# Reading a minibinder's interface with L antigen family member 3

The target is L antigen family member 3 from Flustrina, or possibly one domain of it. Its binding site combines a strand, an adjacent helical surface and nearby loop residues.

Target sequence: MSMDLTATSKPLLTANVCIPFFTDKDAEIAYNTLRVDKEPPRGGCVKTLSVEGKNLNISYTATDPKKLRVGINSFMDSLTLVIETIQMFGGSIDT

The starting minibinder, 77 residues long: MSLKALLRIARLQDGKEIRIIFALENGEPITIYIFFNSDDDTYKVVIEHGGRTYRFDAPDEEEAEEEIEEILEKILQ

Predicted complex (target, then binder):
């Protein structure tokens, strides 16, 4: 049903990460791949992805620094794999 | 916070600057900029907090991670 993130009575901790790619196409590939790759949420941790031009933007919100760290770690591991995959096949279109 | 993954991404995106902004409770944000320069094979790191700037170069991921953690420990103390 609906999620009410604005109702929290505690300060939210946030992390905002901006990852630049070499092309807007690469950023879009990463975005589309990662938005379907469900990470198991652990209460109080919300991830929002967006892409602007060549930049992939990730915003994490959590009520606990440990949960923020776990969420970031899991996502960054997935992102690393996606980037490695893009670089492995990225040259196939250059020519 | 997985610094290893961030440093690996910086190396993969050679020359492109990664920016991380932490907004933690009861404090000023911590901003981290990381990029890898393949010309001299070094990590360039800048950490900003409370009007202070910490800047260093590191020859590998291990030294970069260690120095970032040391700086963050001092900031969060």
């Amino acid at each position: 049903m609906s999620m009410d993130l604005t109702a929290t009575s505690k300060p939210l901790l946030t992390a905002n990460v901006c990852i630049p790619f070499f092309t807007d196409k690469d950023a879009e590939i990463a975005y589309n791949t990662l938005r379907v790759d469900k990470e198991p949420p652990r209460g109080g941790c919300v991830k929002t992805l967006s892409v602007e031009g060549k930049n992939l933007n990730i915003s994490y919100t959590a009520t606990d620094p440990k949960k923020l760290r776990v969420g970031i770690n899991s996502f960054m591991d997935s992102l690393t794999l996606v980037i490695e995959t893009i670089q492995m096949f990225g040259g196939s279109i250059d020519t | 916070m997985s610094l290893k993954a961030l440093l690996r991404i910086a190396r993969l995106q050679d020359g492109k600057e990664i920016r991380i902004i932490f907004a933690l409770e009861n404090g000023e944000p911590i901003t981290i900029y990381i990029f890898f320069n393949s010309d001299d094979d070094t990590y360039k790191v800048v950490i900003e907090h409370g009007g202070r700037t910490y800047r260093f170069d590191a020859p590998d991921e291990e030294e970069a991670e260690e120095e970032i953690e040391e700086i963050l420990e001092k900031i969060l103390q």

The binder's first strand pairs with the target's along T14, N16 and C18. Its first helix lies against the target's helical surface, from N73 to Q87, and the loop between these elements passes target P20 and F22. All structures and effects on binding here are computed estimates, presumably reasonable but unmeasured.

Each round makes one edit to the baseline, the best design so far. An edit is carried forward only if it ranks better.

## The paired strands

What does I21V, a shortening in the binder's first strand, do? It leaves predicted binding about the same. Both residues make a backbone-to-backbone hydrogen bond with target N16, which presumably has little need of isoleucine's extra carbon.

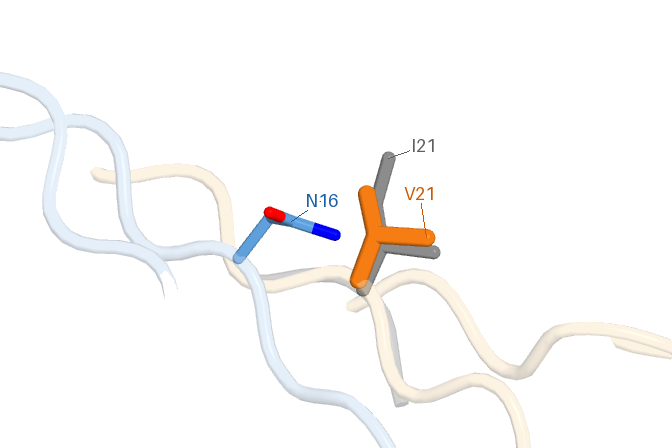
I21V beside target N16, with the old side chain gray, the new one orange and target residues blue. Each close-up shows one of several predicted models, with close polar atoms joined by dashes; the text follows the consensus of the predictions, so the two can differ.

What about a charge at the same position, with I21E? The design ranks level with the baseline. The backbone bond to target N16 persists, while binder R8 gains a salt bridge to target E84 and binder Q13 loses contact with target I83. Together, these rounds suggest that position 21 contributes mainly through its backbone.

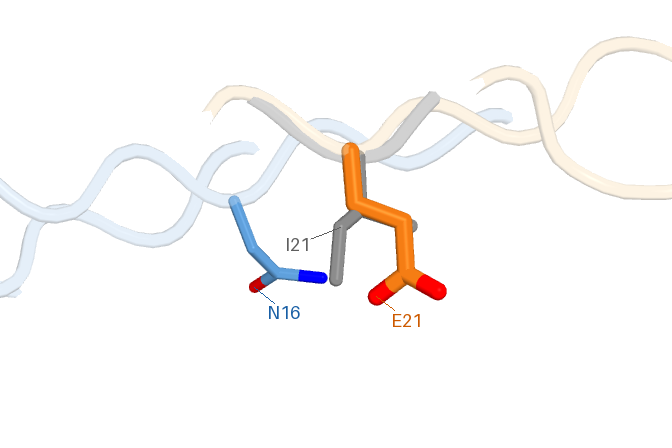
I21E shown with target N16.

How does R19H, on the same strand, fare? It is predicted to weaken binding. Histidine keeps both the backbone hydrogen bond and the packing that arginine has with target C18. It is shorter and usually uncharged, but the contacts do not explain the decline.

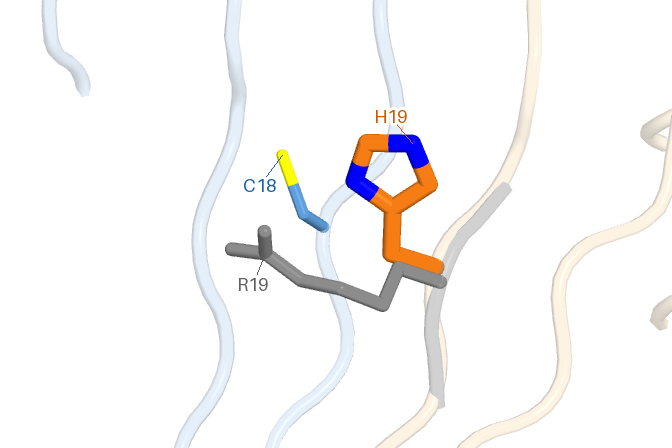
R19H shown with target C18.

What happens when A23D puts an acid farther along the strand? The ranking hardly moves. Aspartate preserves the backbone bond to target T14, although binder S2 loses its backbone hydrogen bond to target N73. Here too, strand pairing seems to matter more than the side chain.

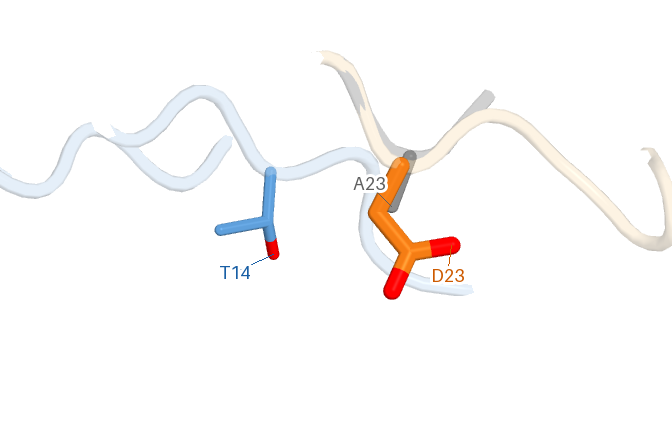
A23D shown with target T14.

## The binder's helix and loops

How does the first helix respond to I9M? The variant ranks far worse. Isoleucine sits among target I19, L79, T80 and I83, spanning strand and helix, whereas the methionine variant cannot be placed reliably on the target. Both residues are hydrophobic, so the site probably favors isoleucine's compact, branched shape.

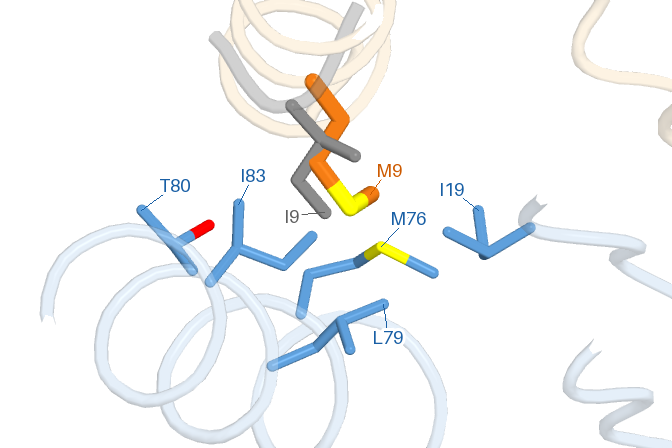
I9M among target I19, M76, L79, T80 and I83.

What comes of E25W, in the loop after the binder's strand? Predicted binding weakens. Glutamate rests against target P11, while tryptophan only grazes target L13. The large ring apparently finds no surface to make up for the lost contact.

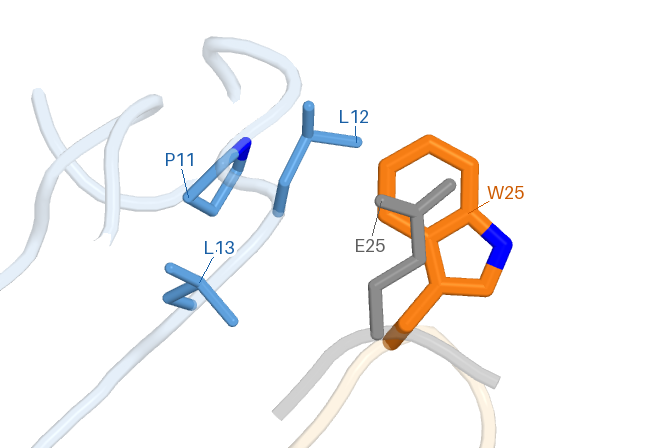
E25W near target P11, L12 and L13.

What is the effect of D14G, in the loop joining the binder's helix and strand? It is predicted to weaken binding greatly. Either residue only brushes target F22, but binder I18 loses its packing against target I19. Glycine may loosen the loop and unsettle the start of the strand, which would explain how a residue with so little contact can matter.

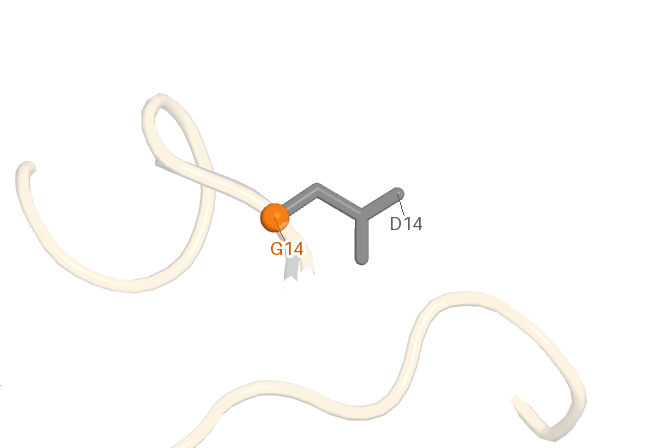
D14G, with no target residue close enough to be drawn.

Back on the helix, what does L6R do? It ranks far below the baseline. Leucine lies against target M76, and with arginine no dependable bound arrangement emerges. A likely cause is the cost of pressing a charged group against a nonpolar methionine.

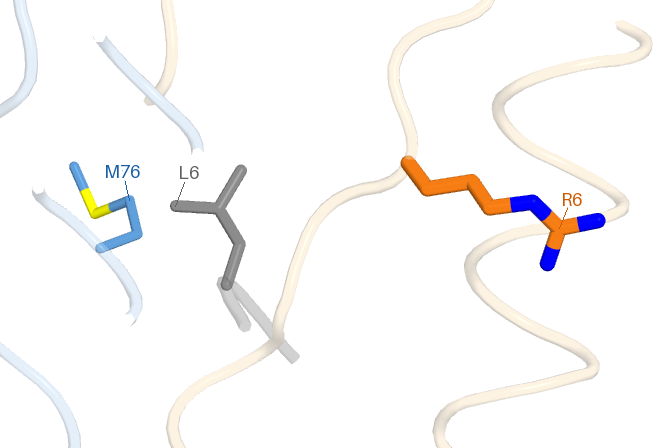
L6R laid onto the earlier design's pose, with target M76.

How does E17W, just before the binder's strand, compare? Predicted binding is essentially unchanged. Like glutamate, tryptophan only skims target C18 and P20, so its bulk probably goes unused. Binder K16 picks up contact with target F21, without an evident benefit.

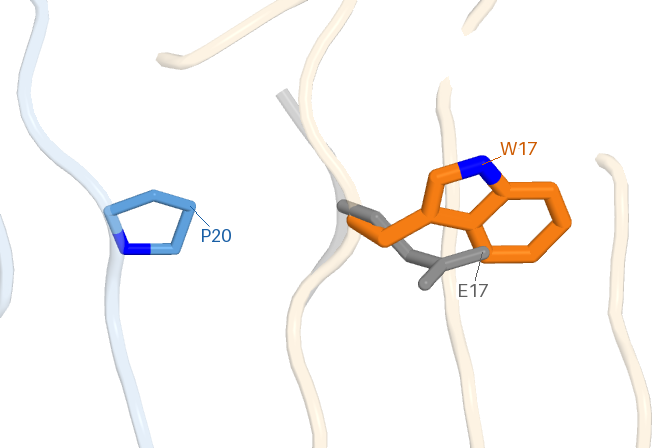
E17W shown with target P20.

What follows from L12T, at the end of the binder's helix? The ranking drops sharply. Leucine packs against target I83, E84 and Q87 and makes a backbone hydrogen bond to Q87; threonine scarcely reaches target F22, I83 and Q87. Binder R8 also loses contact with target T80, and binder Q13 loses its packing on target I83 and hydrogen bond to Q87. Shorter, more polar and less suited to helices, threonine may unseat this whole stretch.

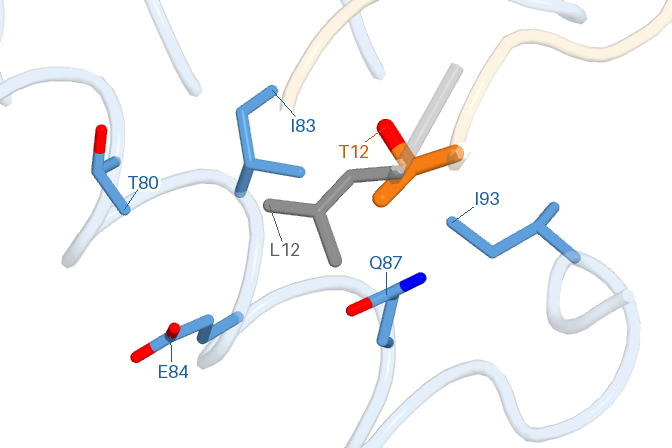
L12T with target T80, I83, E84, Q87 and I93.

## Side chains facing target A15 and M76

What does F22L do in the binder's strand? It is predicted to strengthen binding, and this variant replaces the starting design as the baseline. Phenylalanine and leucine both pack against target A15, so the contacts alone do not explain the gain. Leucine may simply fit the space more comfortably while remaining hydrophobic.

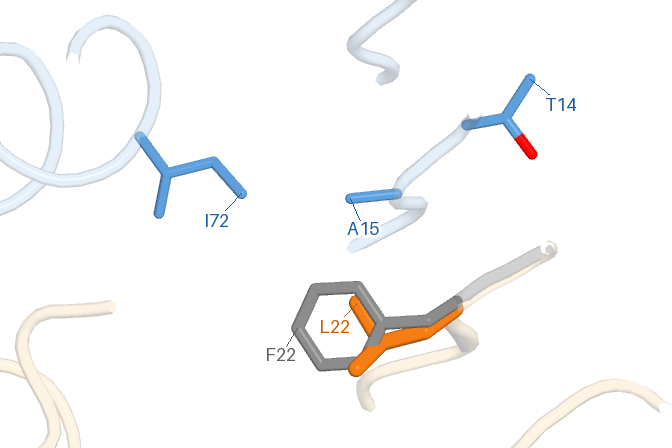
F22L with target T14, A15 and I72.

With F22L in place, how does A5L in the helix fare? It ranks far worse. Alanine contacts target M76, and leucine reaches target D77 as well. The larger side chain may crowd the helices or shield that acidic group from water, so added contact need not be favorable.

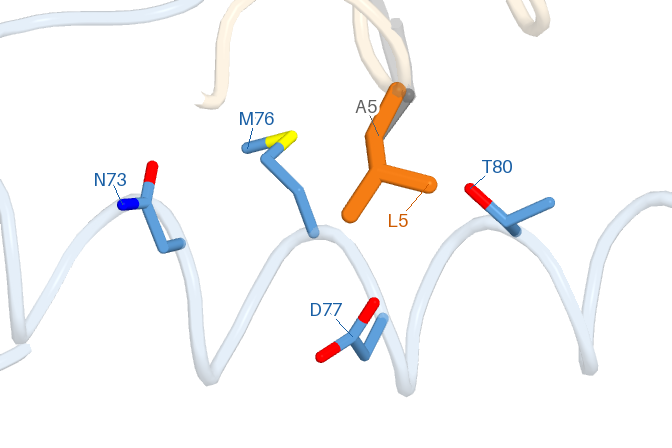
A5L with target N73, M76, D77 and T80.

## Around target P20 and T80

What happens with K16L, in the binder's connecting loop? The design ranks better, and K16L joins F22L in the baseline. Lysine lies against target P20 and F22; leucine keeps both and adds target F21. This patch of proline and aromatic rings plausibly suits a nonpolar partner. The F21 contact alone may not be the reason, since it also appears with E17W, which brings no gain.

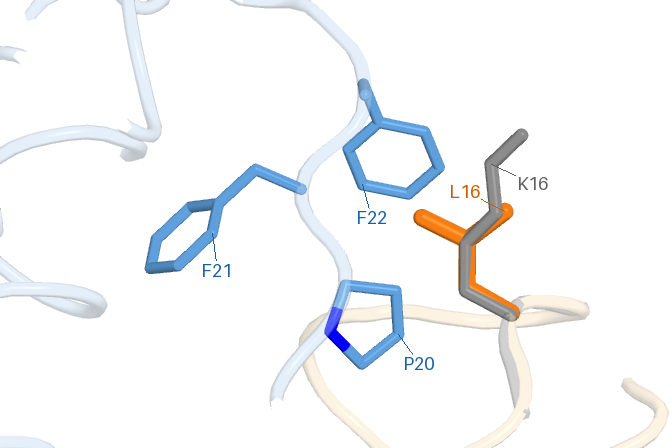
K16L with target P20, F21 and F22.

Next door, what does E17A change? The ranking stays about where it is. Alanine, like glutamate, makes only glancing contact with target C18 and P20. With both tryptophan and alanine tolerated, this side chain appears to contribute little.

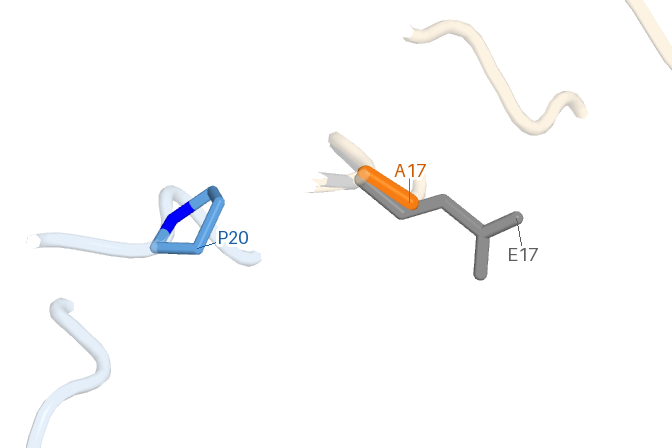
E17A shown with target P20.

How does R8K, exchanging positive residues on the helix, turn out? It has no clear effect on predicted binding. Lysine retains arginine's contact with target T80 and adds a salt bridge to target E84. Water competes for exposed charges, which may be why the bridge brings so little.

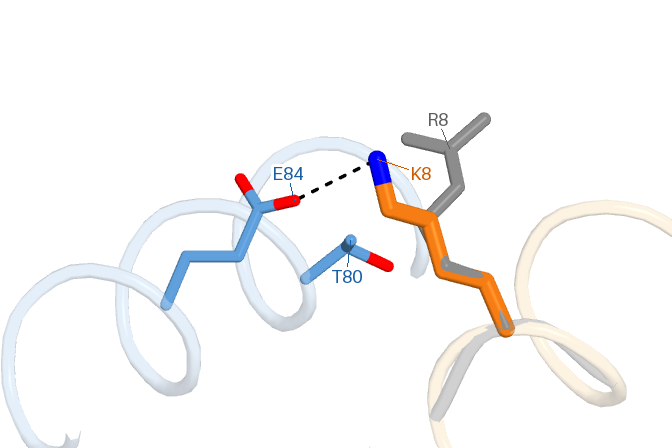
R8K with target T80 and E84.

What does I18H do at the start of the binder's strand? Binding is predicted to weaken. Histidine keeps isoleucine's contact with target I19 and adds P20, while binder Q13 gains contact with target F21. However, binder I9 parts from target I19, and Q13 loses its hydrogen bond to target Q87. The polar ring seems to disturb how the neighboring helix sits.

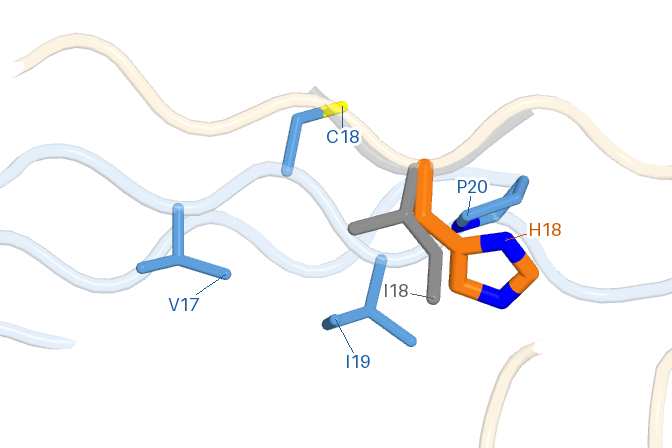
I18H with target V17, C18, I19 and P20.

## The whole interface

The best design overall carries F22L and K16L. It ranks better than the start, and its interface is predicted with confidence.

Final sequence: MSLKALLRIARLQDGLEIRIILALENGEPITIYIFFNSDDDTYKVVIEHGGRTYRFDAPDEEEAEEEIEEILEKILQ

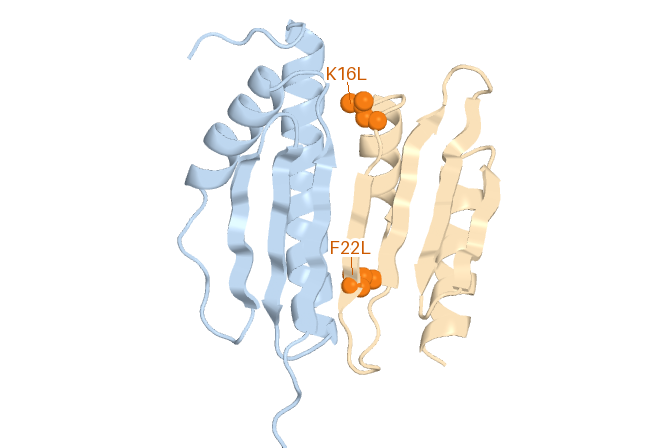
The final complex, with the target pale blue, the binder pale orange and the K16L and F22L side chains as orange spheres.

The predictions favor a closely fitted binder helix: small A5 and nonpolar L6 against target M76, branched I9 between the target's strand and helix, and L12 against target I83, E84 and Q87. Beside it, they favor a strand paired through its backbone with target T14, N16 and C18, carrying isoleucine at binder position 18, arginine over histidine at 19 and leucine over phenylalanine at 22. In the binder's loops, they favor leucine at 16, facing target P20, F21 and F22, along with the original D14 and E25.

Binder positions 8, 17, 21 and 23 tolerate the replacements tried, without predicted gain. The changes to avoid, by these predictions, are bulk at 5, positive charge at 6, methionine at 9, a short polar residue at 12, glycine at 14, histidine at 18 or 19, and tryptophan at 25.